Designing a minibinder against a peptidase inhibitor family I36 protein

The chemical problem on this peptidase inhibitor family I36 protein from Actinomycetes is an exposed strand edge surrounded by a mixture of aromatic, aliphatic and charged side chains. A binder has to hydrogen-bond to that backbone while fitting the uneven surface on either side.

The target sequence is: MSAISARVRPLRVAVPLAASIGLLLSTGSGTAQADTTADPATACPFSRTLCLFDQPDYNGARFTAQSLNPPTGVCVDLVEHGWGGTRARSAVNNAPQTPVLFAGSDCTGSPLPLSGNGLNASFTFDAKSVIVH

The starting 63-residue minibinder is: MSEEELVKLYEELKKLISERYGPLVAVISIRFKGEGVRFIFISEKYELTVDPDTYEIEKKKIV

Predicted starting complex, target first:
């Protein structure tokens, strides 16, 4: 499989800004992106949708799943889409029913309900699938 | 593309894909950090991956 991940663009390395004036900034080179909680409504703008994020506090990459068969629910494979394991670290749920992460495929095995009133700011769970309604 | 525009495109694609490939049971989107988004439309028979910039569709039979 020679699938190249063209999704990651090296944004900019060309600016060696050392010409910036004199002293090192005392604010230092600390990570300016200290974890701040993203606004859940902005982070998950899709209605009736589960949003998973790969960082706590609704930050990072996002995987969303929306069931279009609402009374029955739909089991969504996470591994197939690169979201298996402990990748998901926070979640926003805009759907009316609680989604459930599962340790097994096909929504089998140990469950972790993402109940937190639609907001689960930090969790770790080794998941292979998720049911959404 | 703004998130608001992305949501509108998502709704439009659901309609177009379901017209062409039959009823959908789920939709997945994946946003890569610092990149665009990819939509995956799931029916009983197909998984349809759509690049929202090119509208290229990759069809994968589930059954």
């Amino acid at each position: 499989m020679s699938a190249i991940s063209a999704r990651v663009r090296p944004l900019r390395v060309a600016v060696p800004l050392a010409a910036s004036i004199g002293l090192l900034l005392s604010t230092g080179s600390g990570t300016a992106q200290a974890d701040t909680t993203a606004d859940p409504a902005t982070a998950c703008p899709f209605s009736r949708t589960l949003c998973l994020f790969d960082q706590p506090d609704y930050n990072g990459a996002r995987f969303t799943a929306q069931s279009l068969n609402p009374p029955t629910g739909v089991c969504v494979d996470l591994v197939e889409h690169g979201w298996g394991g402990t990748r998901a670290r926070s979640a926003v749920n805009n759907a009316p029913q609680t989604p459930v992460l599962f340790a097994g495929s096909d929504c089998t095995g140990s469950p972790l309900p993402l109940s937190g009133n639609g907001l689960n700011a930090s969790f770790t769970f080794d998941a292979k699938s998720v049911i959404v309604h | 593309m703004s998130e608001e525009e992305l949501v509108k495109l998502y709704e439009e694609l659901k309609k177009l894909i379901s017209e062409r490939y039959g009823p959908l049971v789920a939709v997945i989107s994946i946003r890569f950090k610092g990149e665009g988004v990819r939509f995956i439309f799931i029916s009983e028979k197909y998984e349809l991956t759509v690049d929202p910039d090119t509208y290229e569709i990759e069809k994968k039979k589930i059954v």

All structures and binding effects here are model predictions, so experiments could show something different.

The binder's first strand pairs with the target through the backbones of Val25, Val27, Ser29 and Arg31. Its first helix lies over target Pro45 and Phe46, while binder Glu3 and Lys60 form salt bridges with target Arg62 and Glu80, respectively. Each variant is made from the running best, and its replacements carry forward only if it improves on that design.

The first variant is F32I/I40Y/K60S, and it is predicted to bind more loosely than the starting design. In the binder's sheet, Tyr40 rests against target His81 as isoleucine did, and Ile32 only grazes target Ala61. Ser60 gives up the salt bridge to target Glu80, a plausible cost that a new hydrogen bond from binder Glu47 to target His81 may not repay.

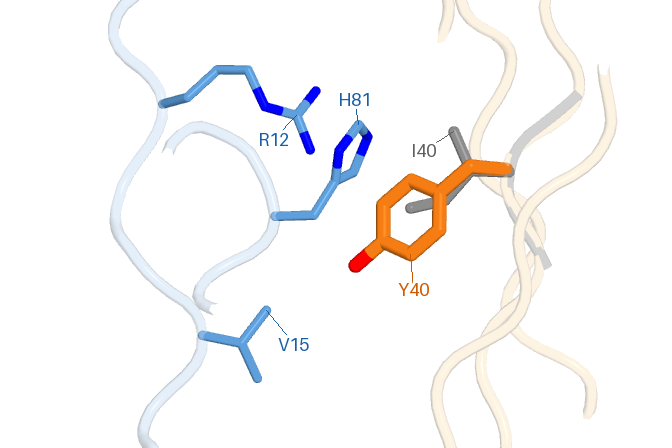
I40Y, with the old side chain in gray overlaid on the new pose, the new one in orange, and target Arg12, Val15 and His81 in blue. Here and below, any dashes link polar atoms that lie close in one sampled model; the description keeps to bonds found in a majority of the models.

What I28Y does to predicted binding is leave it about the same. This first-strand position already touches target Phe63, Val76 and His81, and the larger ring adds target Ala65. The binder's helix meanwhile loses packing against target Gln66 and Leu68, which may offset the gain. The running best keeps Ile28.

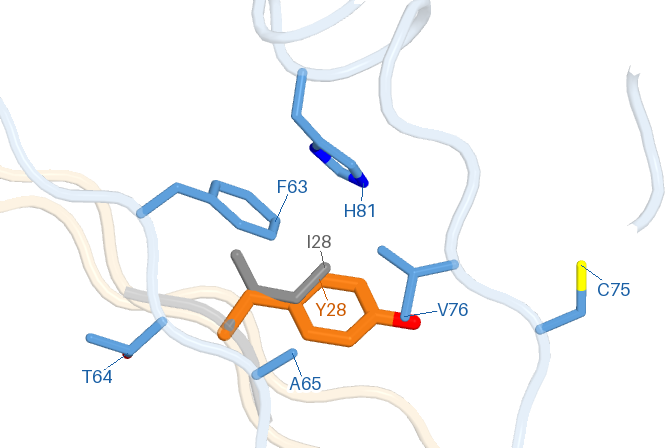
I28Y among target Phe63, Ala65, Val76 and His81.

For E35K, the computed call is roughly neutral. Neither side chain at this second-strand position makes a lasting target contact, which probably explains why reversing the charge matters so little.

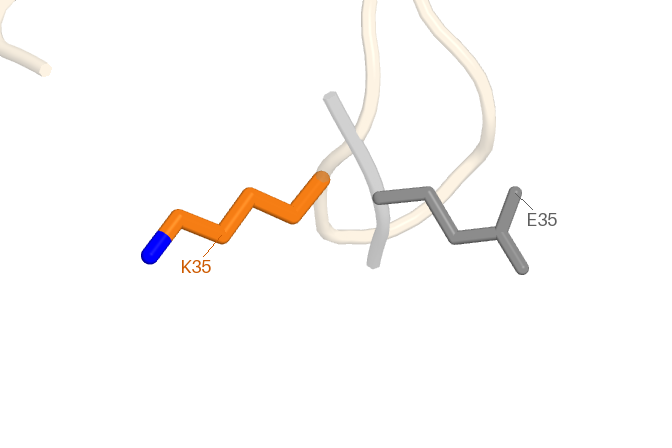
E35K in overlay, with no target residue near enough to draw.

With V7E/R31M/F32Y, predicted affinity goes down. Glu7 loses the valine's contacts with target Pro45 and Phe46, a nonpolar patch ill suited to a carboxylate. Met31 keeps the backbone pairing with target Arg62 but drops the hydrogen bond to target Gly60. Tyr32 gains contact with target Ala61 and the binder shifts, so the blame is hard to assign.

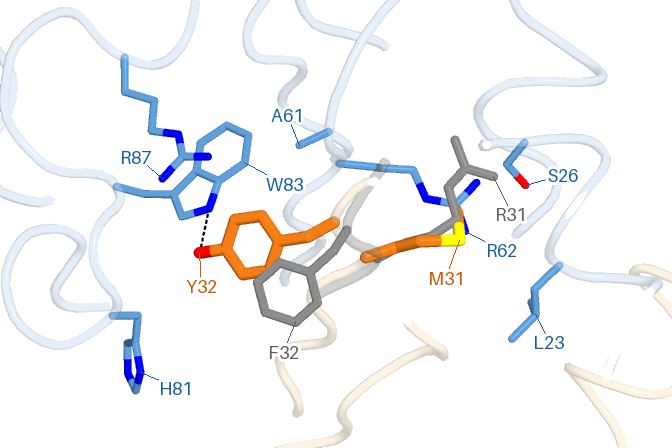
R31M and F32Y in overlay, with target residues including Ala61 and Arg62.

V7Y, compared with the running best, is predicted to reduce affinity. The tyrosine still meets target Phe46 but no longer target Pro45. A large ring on this face of the helix seems to fit the patch less well than compact valine.

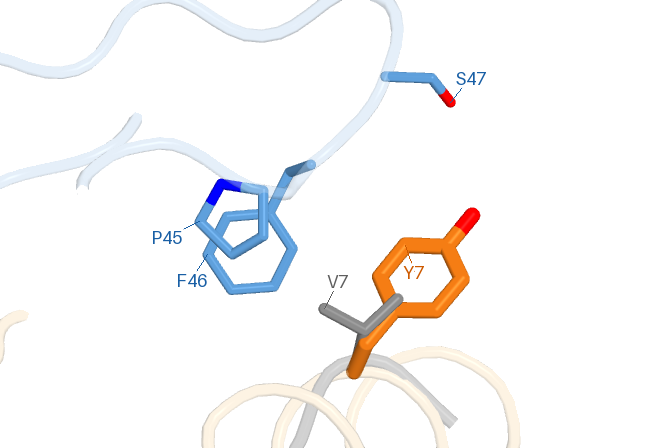
V7Y beside target Pro45, Phe46 and Ser47.

V7M, at the same helix position, disfavors binding in the model. Methionine retains target Pro45 and Phe46, but farther along the helix, binder Tyr10 stops packing against target Gln66 and binder Lys14 loses its hydrogen bond to that residue. Hydrophobicity alone is apparently not enough.

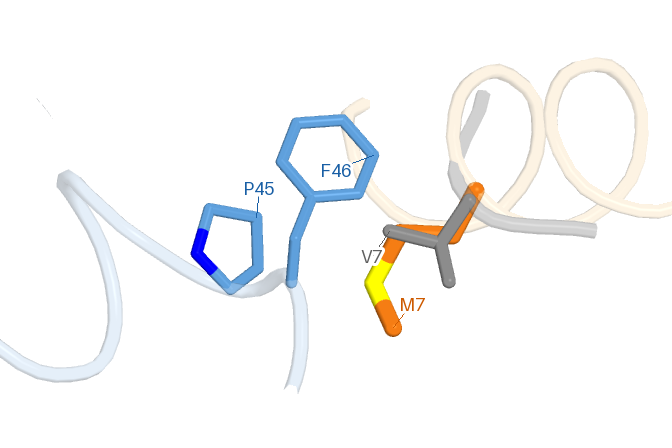
V7M beside target Pro45 and Phe46.

Next is Y10Q, which gives a predicted tighter binder and becomes the running best. Tyr10 on the helix packed against target Phe46 and Gln66 and hydrogen-bonded to the latter. Gln10 keeps only the contact with target Phe46, and binder Leu6 loses its own contact with that ring. The contacts do not explain this gain.

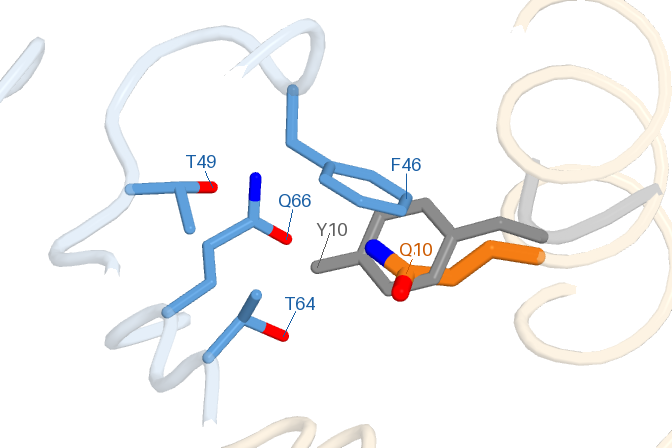
Y10Q with target Phe46, Thr49, Thr64 and Gln66.

What V7H/L24D/R31Y does to predicted binding is weaken it greatly. The binder can no longer be placed reliably, so its new contacts are unknown. Val7 and loop residue Leu24 had covered nonpolar surface at target Pro45, Phe46 and Leu68, and Arg31 had hydrogen-bonded to target Gly60. Disturbing these separate areas together may be too much.

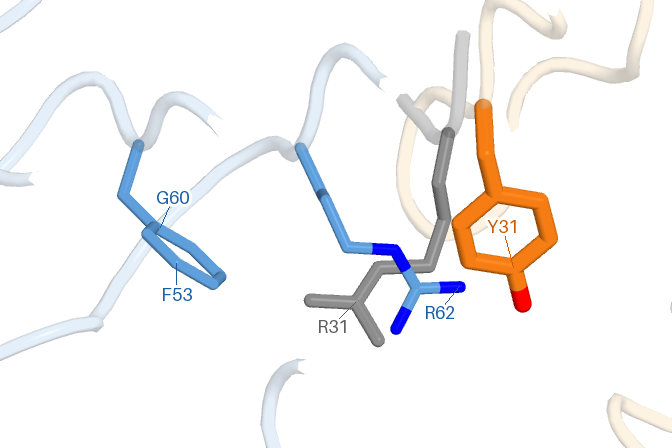
R31Y with target Phe53, Gly60 and Arg62.

For E3D/A26S/E47D, the computed call is unfavorable. Asp3 on the helix keeps the salt bridge to target Arg62 and adds contact with target Pro45. Ser26 only brushes the target, as alanine did, and third-strand Asp47 still holds a negative charge near target Glu80. Nothing in these contacts clearly accounts for the loss.

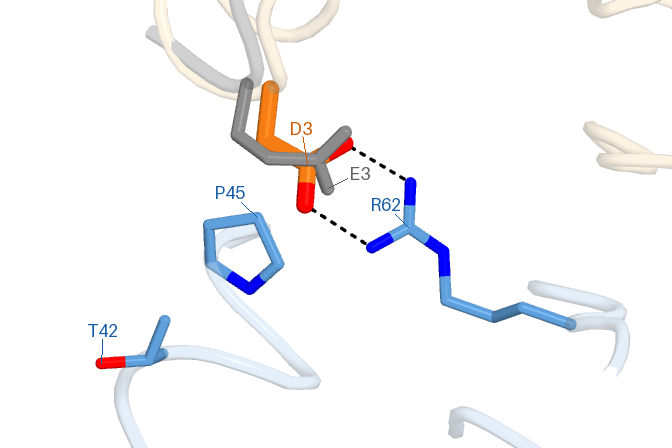
E3D near target Thr42, Pro45 and Arg62.

With V25K/V27I/I28Y, predicted affinity goes up, and all three replacements join Gln10 in the running best. Lys25 and Ile27 preserve the backbone pairing with target Leu68 and Gln66, and Ile27 still leans on target Leu68. Tyr28 adds target Ala65 and binder Ala26 settles against target Val74, although binder Lys14 loses its hydrogen bond to target Gln66. Since I28Y alone was neutral earlier, the gain may come from the other replacements or from the combination in this background.

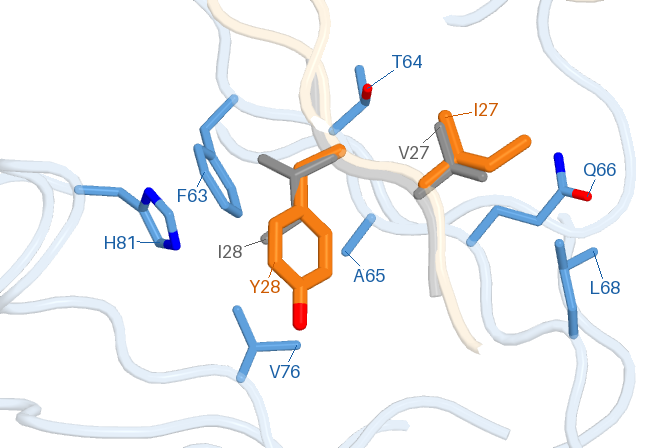
I28Y and V27I with target Phe63, Ala65, Gln66, Leu68, Val76 and His81.

Q10F/R31E/E47M, compared with the running best, is predicted to reduce affinity. The contacts would suggest otherwise. Phe10 reaches target Gln66 as well as Phe46, Glu31 turns a like-charge pairing with target Arg62 into a salt bridge, and Met47 removes the charge near target Glu80 while touching target His81. The hydrogen bond from binder position 31 to target Gly60 disappears, however, and may matter more than those gains.

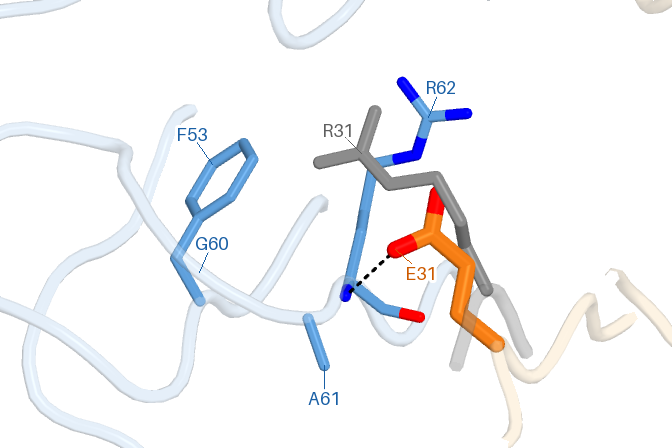
R31E with target Phe53, Gly60, Ala61 and Arg62.

Q10V/Y28A/R31Y, within the binding region, strongly disfavors binding in the model. Val10 loses target Phe46, Ala28 no longer reaches target Val76 or His81, and Tyr31 lacks the bond to target Gly60. The binder shifts and picks up other sheet contacts, but its Glu3 salt bridge and Val7 packing are lost. Weakening helix and strand together could explain the size of the drop.

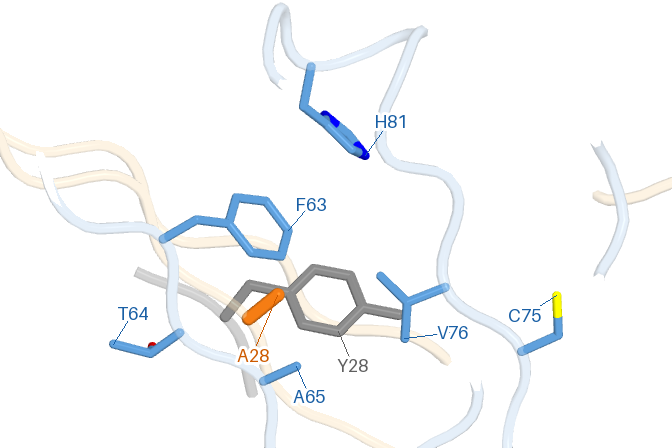
Y28A among target Phe63, Ala65, Val76 and His81.

The next variant is V7W/K14L/S29V, and it is predicted to bind far more loosely than the running best. Trp7 meets target Phe46 but misses Pro45, and Leu14 only skims target Leu68, where lysine had packed. Val29 keeps the backbone bonds to target Thr64 but has no hydroxyl for the side-chain hydrogen bond. The binder also moves, separating its Gln10 from target Phe46 and breaking its Arg31 bond to target Gly60.

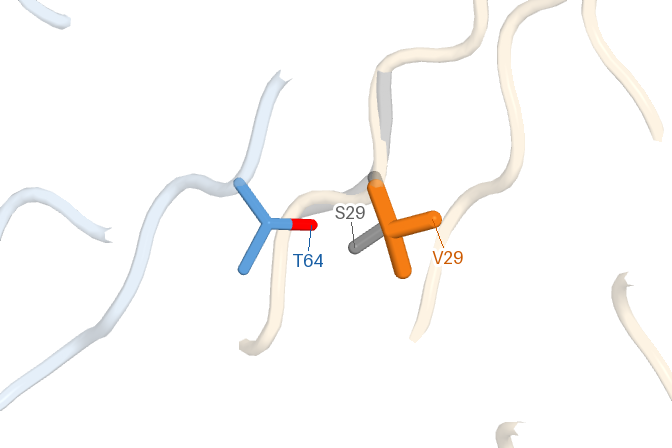
S29V in overlay beside target Thr64.

What A26V/R31D/K33V does to predicted binding is weaken it. Val26 still touches target Val74, while loop residue Val33 loses a marginal contact with target Ala61. Asp31 keeps the strand pairing but neither bonds to target Gly60 nor forms a salt bridge with target Arg62. The binder shifts and loses, among other contacts, its Lys60 salt bridge to target Glu80, so several causes are possible.

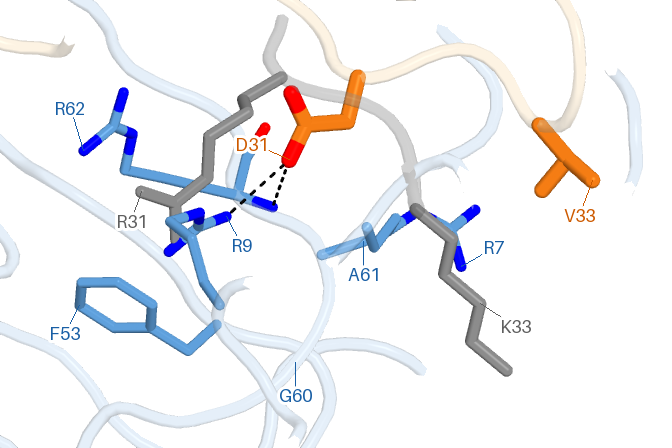
R31D and K33V with target residues including Gly60, Ala61 and Arg62.

For K14Q/K25E/Y28K, the computed call is unfavorable. Gln14 hardly reaches target Leu68, though Glu25 keeps its backbone bond there. Lys28 gains a hydrogen bond to target His81 but gives up target Val76, and binder Ala26 loses its packing against target Val74. Putting a charge at position 28, in largely nonpolar surroundings, may be part of the cost.

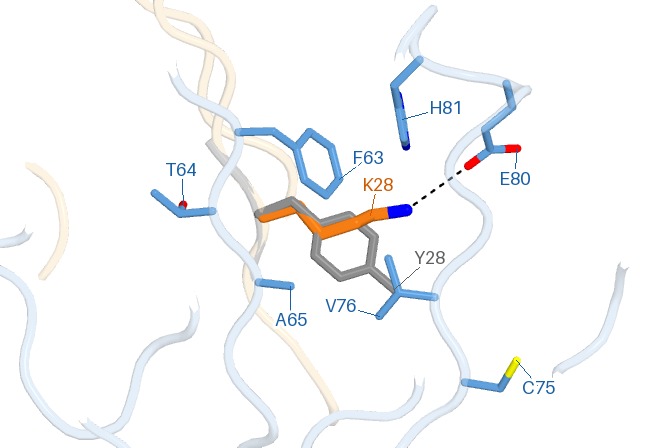
Y28K with target Phe63, Ala65, Val76, Glu80 and His81.

With I27L/S29T/E47I, predicted affinity goes down. Leu27 and Thr29 reproduce the earlier contacts with target Gln66, Leu68 and Thr64, and Ile47 removes the like charge near target Glu80 while making little contact. Binder Leu24 gains packing against target Leu68, but binder Val7 loses target Pro45. That loss may contribute, though the contacts offer little other explanation.

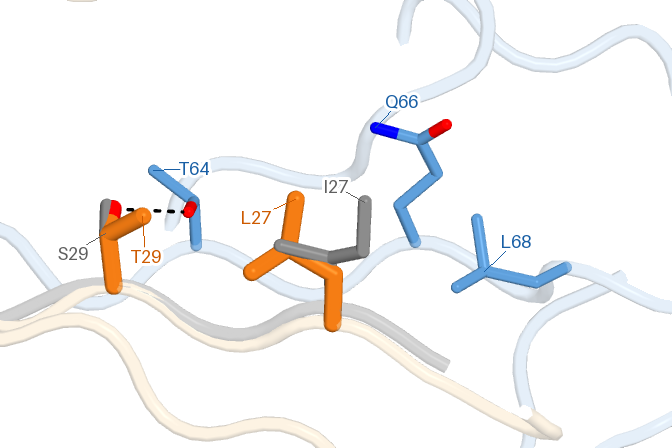
I27L and S29T along target Thr64, Gln66 and Leu68.

V7M, compared with the present running best, is predicted to reduce affinity. This time methionine touches target Phe46 without Pro45, the binder shifts, and its Gln10 leaves target Phe46. The same result in two backgrounds suggests that a longer side chain disturbs how the helix sits.

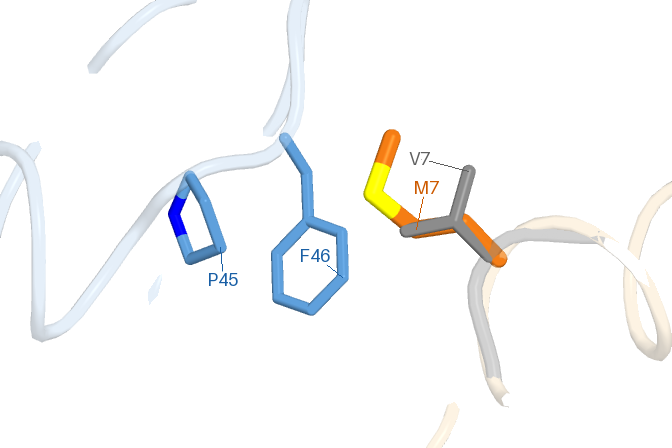
V7M in overlay beside target Pro45 and Phe46.

The best design overall carries Y10Q/V25K/V27I/I28Y. It is predicted to bind far better than the start, with a confidently modelled interface.

Its sequence is: MSEEELVKLQEELKKLISERYGPLKAIYSIRFKGEGVRFIFISEKYELTVDPDTYEIEKKKIV

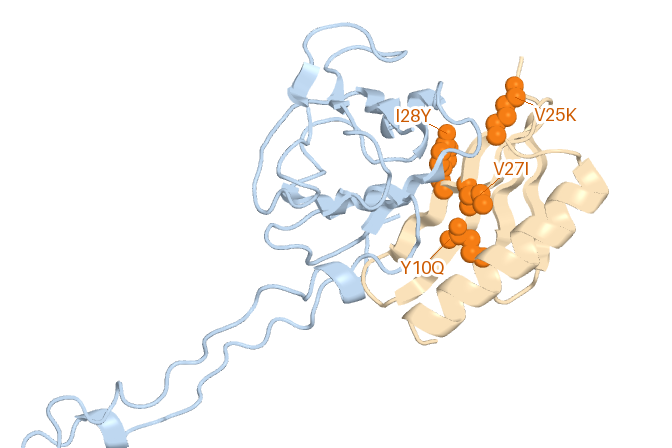
The final complex, with the target in pale blue, the binder in pale orange and the side chains that differ from the start as orange spheres.

The predictions favor a binder strand whose positions 25, 27, 29 and 31 pair with the backbone of target Leu68, Gln66, Thr64 and Arg62. Lys25, Ile27 and Tyr28 are favored as a set. Position 28 appears to need a large, mostly nonpolar side chain, isoleucine or tyrosine, that spans target Phe63, Val76 and His81. Binder Ser29 and Arg31 are worth keeping for their hydrogen bonds to target Thr64 and Gly60, as is binder Lys60 for its salt bridge, although these were only ever replaced alongside other residues.

On the helix, the predictions favor compact valine at position 7 against target Pro45 and Phe46, and glutamine over tyrosine at position 10, both supported by single replacements. They argue against long or bulky side chains at 7 and, less directly, against alanine or lysine at 28. They also give no support to replacing binder Arg31 or Glu47 merely because each sits near a like charge.